User: What chemical problem does this site on the crossover junction endodeoxyribonuclease RusA pose for a minibinder?
Target: METVRLELPIPPLVNHYWRHITIKGTPRTLISARGRDFRKNVMQIVGDEKKALKIDSRVKVNVVVCPPDRRKRDIDGYLKALLDSLTHAGVWLDDEQVDSIYITRGEVVKGGKAVVEILPMEV
Starting binder: QEDYFEKEMPRLFQFQFREFYRAFERFKRANGGRDEKELDALFERSLMRFVEEFDEMEERMEELMQ

Computed backbone of the complex, before any changes:
Amino acid sequence: METVRLELPIPPLVNHYWRHITIKGTPRTLISARGRDFRKNVMQIVGDEKKALKIDSRVKVNVVVCPPDRRKRDIDGYLKALLDSLTHAGVWLDDEQVDSIYITRGEVVKGGKAVVEILPMEV
Amino acid sequence: QEDYFEKEMPRLFQFQFREFYRAFERFKRANGGRDEKELDALFERSLMRFVEEFDEMEERMEELMQ
């Protein structure tokens, strides 16, 4: 496969993406409105750039997250929304295919963004 | 400094969900003559509306605090 590059809006942090409830001791996870909006935005970008490739091989993912301001945010908090939305958009079949993730914090950018590269795990 | 929304909003969500759930259970007991399938569907719609309303409130609060 060729390297896939996407520039996305900044993902919501995991606490804003999923809503967790328990009904009579049974856990249930719901997606938030912010999460649904992010999924929709990612799907539109992936579709517009023709990157719903349904990659079926093992992959490595490199991420640069450029926050919208200098507020403290745990860098790993972006990953759940990011991986879930890429799966939902059809970039790959299942995020279980991701064997390696490298994420780094970039510069502050108005509105924030995430630059994503998807590469084959093996040469 | 830690972000207020990262620490407190999940706790507020759990509290408000418990109030929603208790209110819906009370409604179910008062309406025990209804079809169980209809009550399940009503719960699901009410739950989705509850989550949407909470998310909208959270967004507005975040905008105001900048």

Model: The site mixes exposed hydrophobic side chains on strands (I21, I23, L30) with histidines and positively charged arginines (R19, R28, R34, R36). The binder's two helices must accommodate both kinds of surface. All structures and binding effects here are computed, not observed. In each round, changes are made to the reference, the best binder so far, and contact partners belong to the target.

User: Round 1 combines F54L and E62H on the second helix. F54 rests against R19, and E62 forms a salt bridge with R34. What happens?

Model: Predicted binding is reduced, so the starting binder remains the reference. The variant cannot be placed reliably. Losing either the aromatic ring or the negative charge could be responsible.

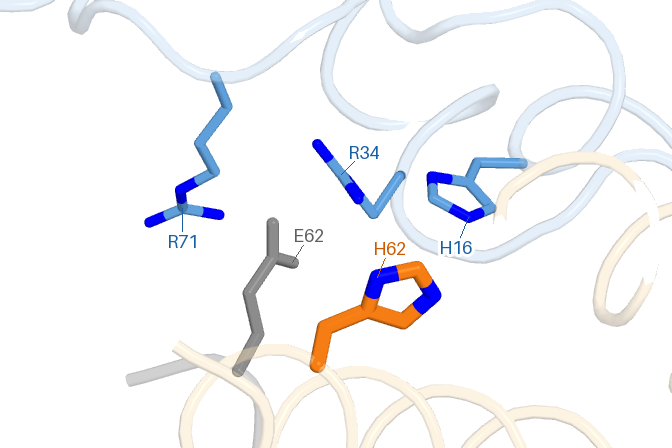
E62H near target H16, R34 and R71, with the old side chain gray, the new one orange and target residues blue. Here and below, any dashes link polar atoms that lie close in one sampled model; the text counts only contacts that most of the models share.

User: Next come F17I and D55Y. F17, on the first helix, lies against I21. D55 pairs with R19, touches S32 and A33, and hydrogen-bonds to the A33 backbone.

Model: The pair is predicted to be harmful and is dropped. Its position is uncertain. Tyrosine may crowd the aspartate's polar niche, though isoleucine could also cover I21 less well.

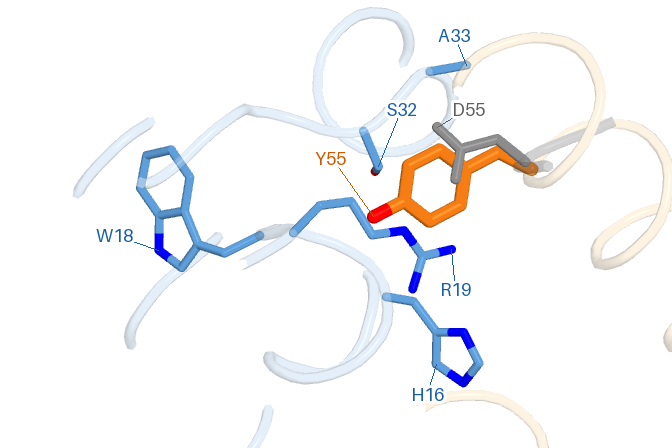
D55Y, laid onto the earlier pose, with target H16, W18, R19, S32 and A33.

User: What about F43Y with E52Q? On the second helix, F43 contacts I23 and E52 grazes R36.

Model: Predicted binding is weaker, and neither change stays. No dependable arrangement emerges, so a hydroxyl beside hydrophobic I23 and lost charge near R36 are both possible causes.

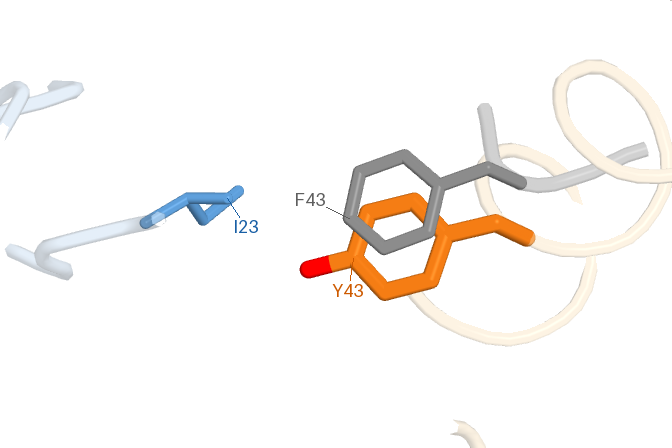
F43Y beside target I23.

User: Round 4 makes M48P and E52V. M48 sits against L30, and E52 again just reaches R36.

Model: This is a predicted loss, with no trustworthy placement, and both are discarded. Proline probably disrupts the second helix, but valine's share cannot be separated.

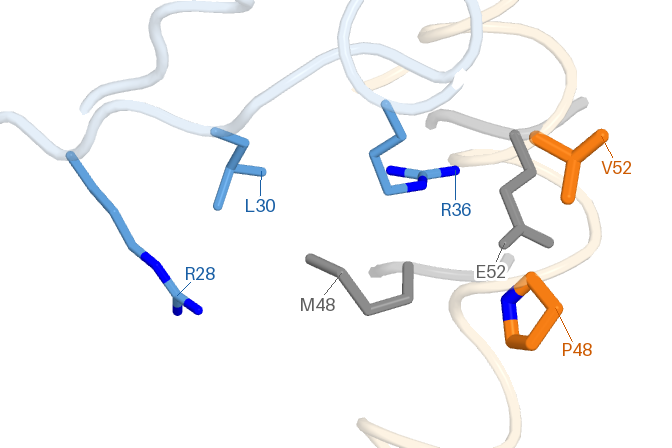
M48P and E52V, laid onto the earlier pose, with target R28, L30 and R36.

User: And D3Y? D3, near the binder's N-terminus, brushes R71 and K72.

Model: Predicted binding is essentially unchanged, and D3 stays. Those light contacts may matter little, although the variant's uncertain placement limits that conclusion.

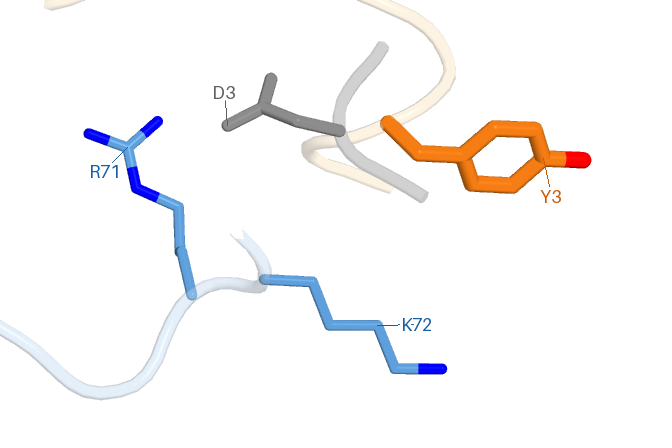
D3Y near target R71 and K72.

User: Round 6 pairs E52D with E59M, further along the same helix. The old glutamates only skim R36 and R34, respectively.

Model: Predicted binding is improved, and this becomes the reference. D52 forms a salt bridge with R36, while M59 lies against R34. The shorter acid may position its charge better, and methionine can cover arginine's hydrocarbon stem. Neither earns the credit alone.

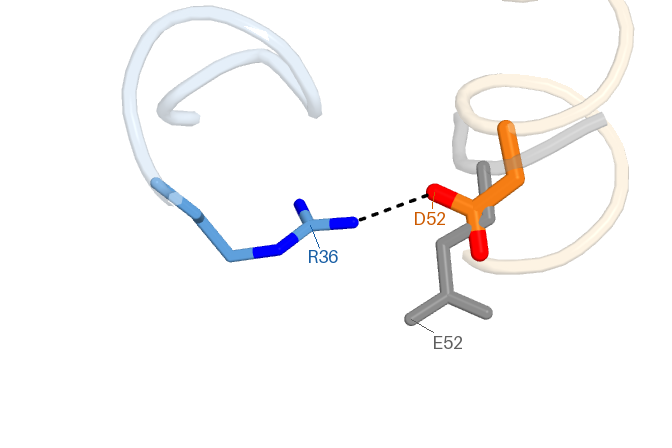
E52D beside target R36.

User: What does F17Y do, where the phenylalanine leans on I21?

Model: It is predicted to be harmless but is not carried forward. Y17 keeps the I21 contact, touches T22 and hydrogen-bonds to its backbone. That bond may merely repay the cost of taking the hydroxyl out of water.

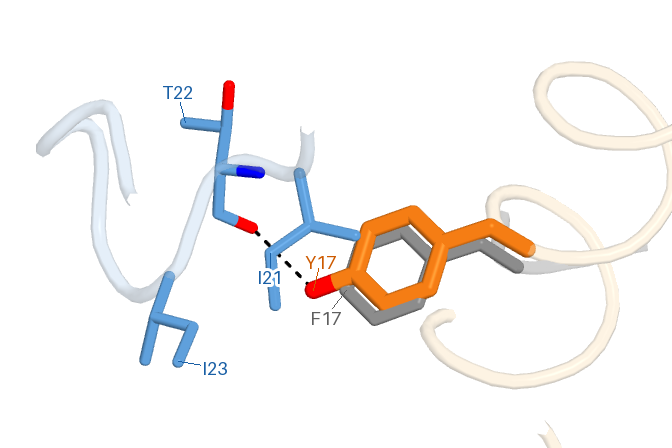
F17Y with target I21, T22 and I23.

User: Round 8 is D55A. The aspartate bridges to R19, meets S32 and A33, and bonds to the A33 backbone.

Model: The result is a predicted loss, so D55 stays. The variant has no reliable placement, but alanine cannot make those polar side-chain bonds. Together with the tyrosine variant, this suggests that a small polar residue suits the spot.

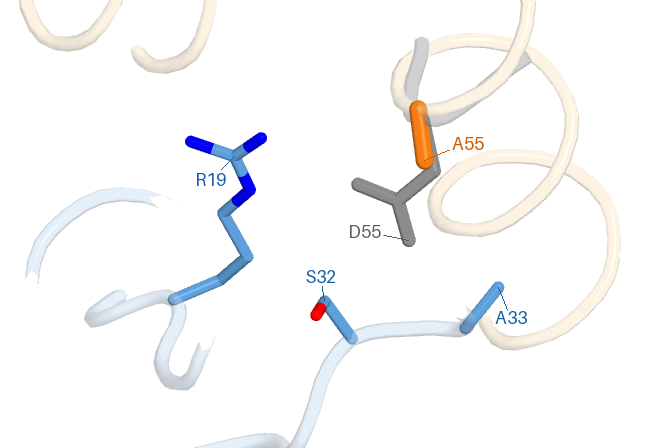
D55A with target R19, S32 and A33.

User: How about P10E? P10, within the first helix, makes light contact with N15.

Model: Predicted binding is stronger, and E10 joins the reference. It only brushes R19, while binder D55 trades its A33 backbone bond for a backbone bond and salt bridge with R34. Removing proline may steady the helix, and an acid suits the positive surroundings.

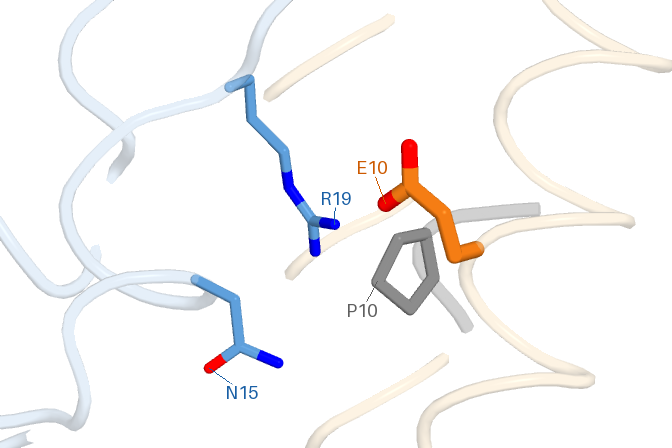
P10E near target N15 and R19.

User: Round 10 is V51H, on the second helix, where valine rests on R19.

Model: This is a large predicted gain, giving a new reference. H51 nestles against W18, R19, L30, I31 and S32, so its flat, partly polar ring probably fills space that valine leaves empty. Binder D52 now touches A33 and bonds to its backbone, and D55 bonds to H16. Meanwhile, the R19 contacts of binder F54 and D55 disappear, as does the hydrogen bond from E6 to H16.

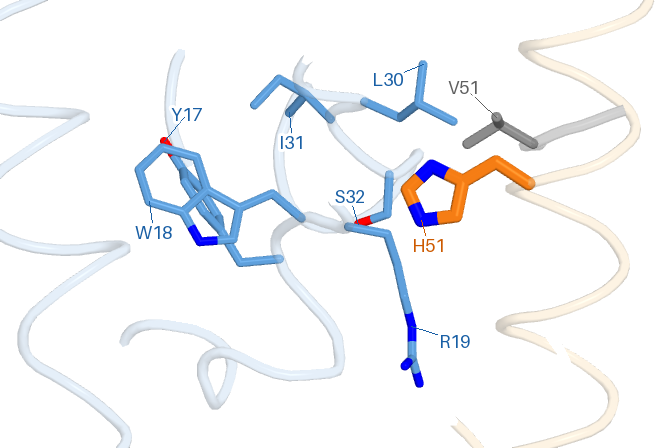
V51H among target Y17, W18, R19, L30, I31 and S32.

User: Then come E6D and K37R. E6, on the first helix, grazes N15; K37, on the second, has no consistent target contact.

Model: Together they are predicted to be helpful, and both are kept. D6 still only grazes N15, R37 makes no lasting contact, and binder D3 comes near the like-charged D74. These contacts do not explain the gain.

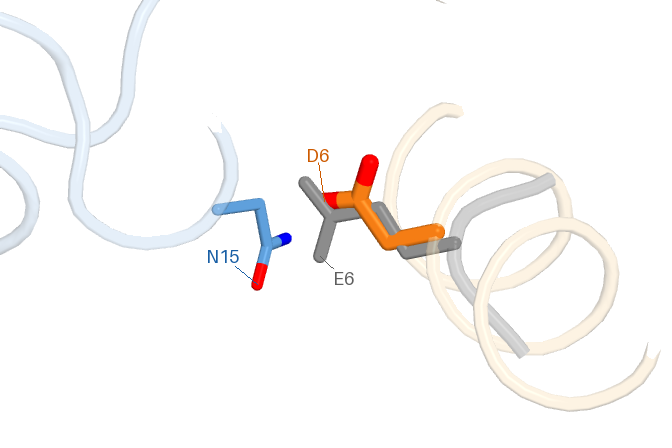
E6D beside target N15.

User: What follows from H51V? The histidine sits against R19, L30, I31 and S32.

Model: Predicted binding is far weaker, so H51 stays. Valine only skims R19, L30 and S32. Binder F54 and D55 regain R19, but D52 loses A33. This reversal supports the inference that the ring both fills space and helps seat the helix.

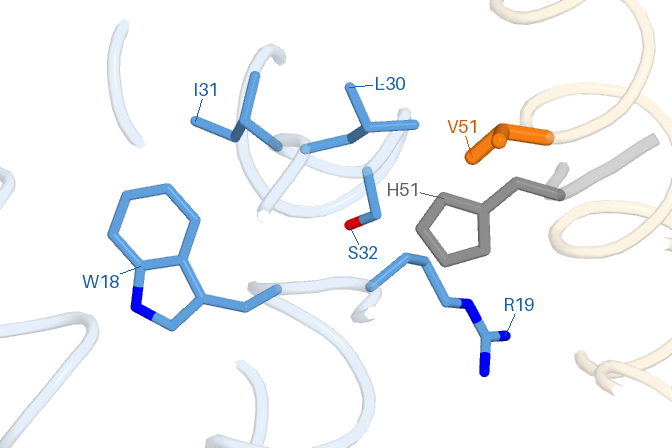
H51V among target W18, R19, L30, I31 and S32.

User: Round 13 is L47Y. This second-helix leucine touches I21 and L30.

Model: It brings a large predicted loss and is set aside. No dependable complex emerges. Tyrosine may be too bulky and polar for this hydrophobic spot.

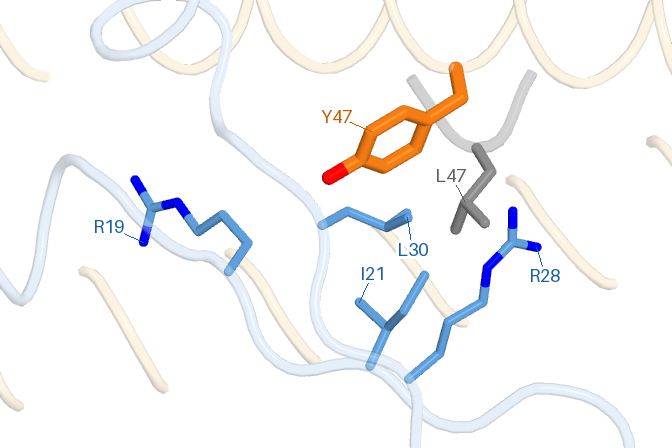
L47Y with target R19, I21, R28 and L30.

User: And F13P, where the ring on the first helix covers R19 and I21?

Model: The change is predicted to be very harmful, and F13 remains. The variant's placement is uncertain. Proline removes the broad ring and likely distorts the helix, and either effect could matter.

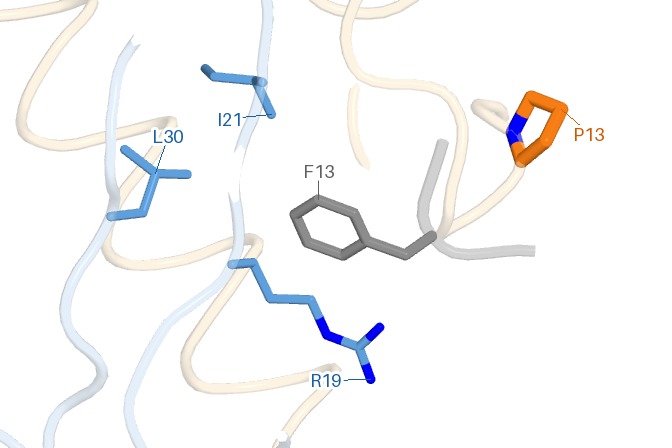
F13P, laid onto the earlier pose, with target R19, I21 and L30.

User: What about E2Q? E2, at the start of the first helix, lies near the likewise negative D74.

Model: Predicted binding is about the same, and the reference keeps E2. Q2 has no persistent target contact. Any repulsion it relieves is probably weak at this edge.

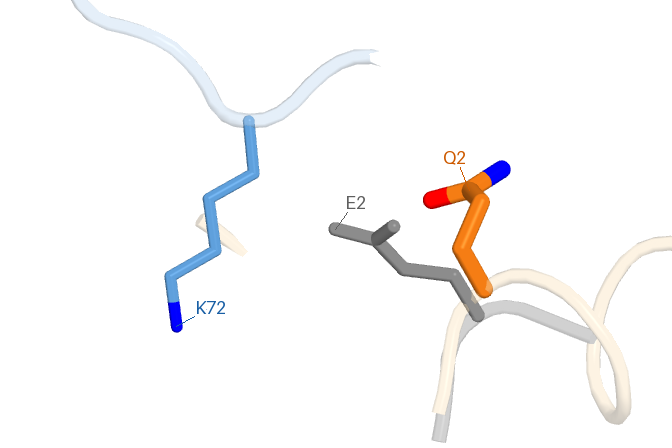
E2Q near target K72.

User: Round 16 is F54M. By now, the phenylalanine only brushes R19.

Model: Predicted binding is reduced, so F54 stays. M54 makes no regular target contact, and binder D3 is no longer close to D74. The contacts explain little, though the ring may support the binder's own fold.

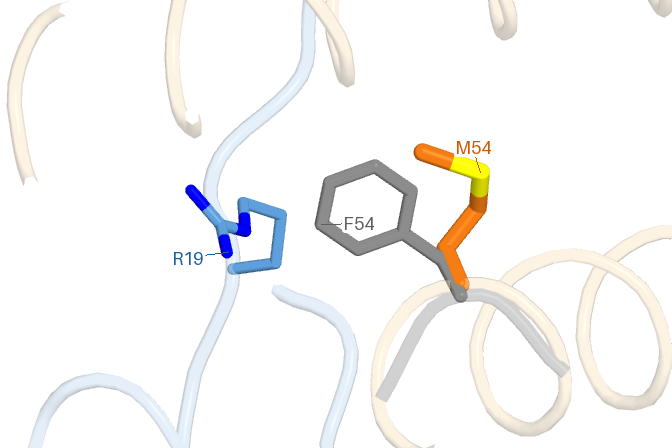
F54M beside target R19.

User: Which design comes out best, and what does this target want?

Model: The round 11 reference carries E6D, P10E, K37R, V51H, E52D and E59M. Its predicted binding is far stronger than the starting binder's, with a confidently modelled interface.
Final binder: QEDYFDKEMERLFQFQFREFYRAFERFKRANGGRDERELDALFERSLMRFHDEFDEMEMRMEELMQ

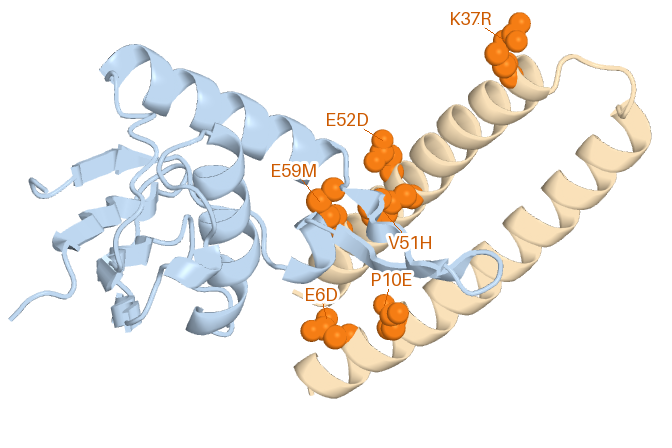
The whole final complex, with the target pale blue, the binder pale orange and side chains that differ from the start as orange spheres.

The predictions favor a hydrophobic patch of binder F13, F17, Y21, F43 and L47 over target I21, I23 and L30, with histidine at 51 against R19 and L30 through S32. Around it, they favor acids facing arginines: E10 and E58 with R19, E44 with R28, and D52 with R36. Binder D55 supplies a short polar side chain for H16, M59 covers H16 and R34, and F54 is preferred despite little direct contact. Several of these positions are never varied alone, so their roles are less certain.

The predictions argue against proline within the contacting helices, tyrosine at 47, valine at 51, methionine at 54 and alanine at 55. The changes at positions 2 and 3 offer no predicted advantage.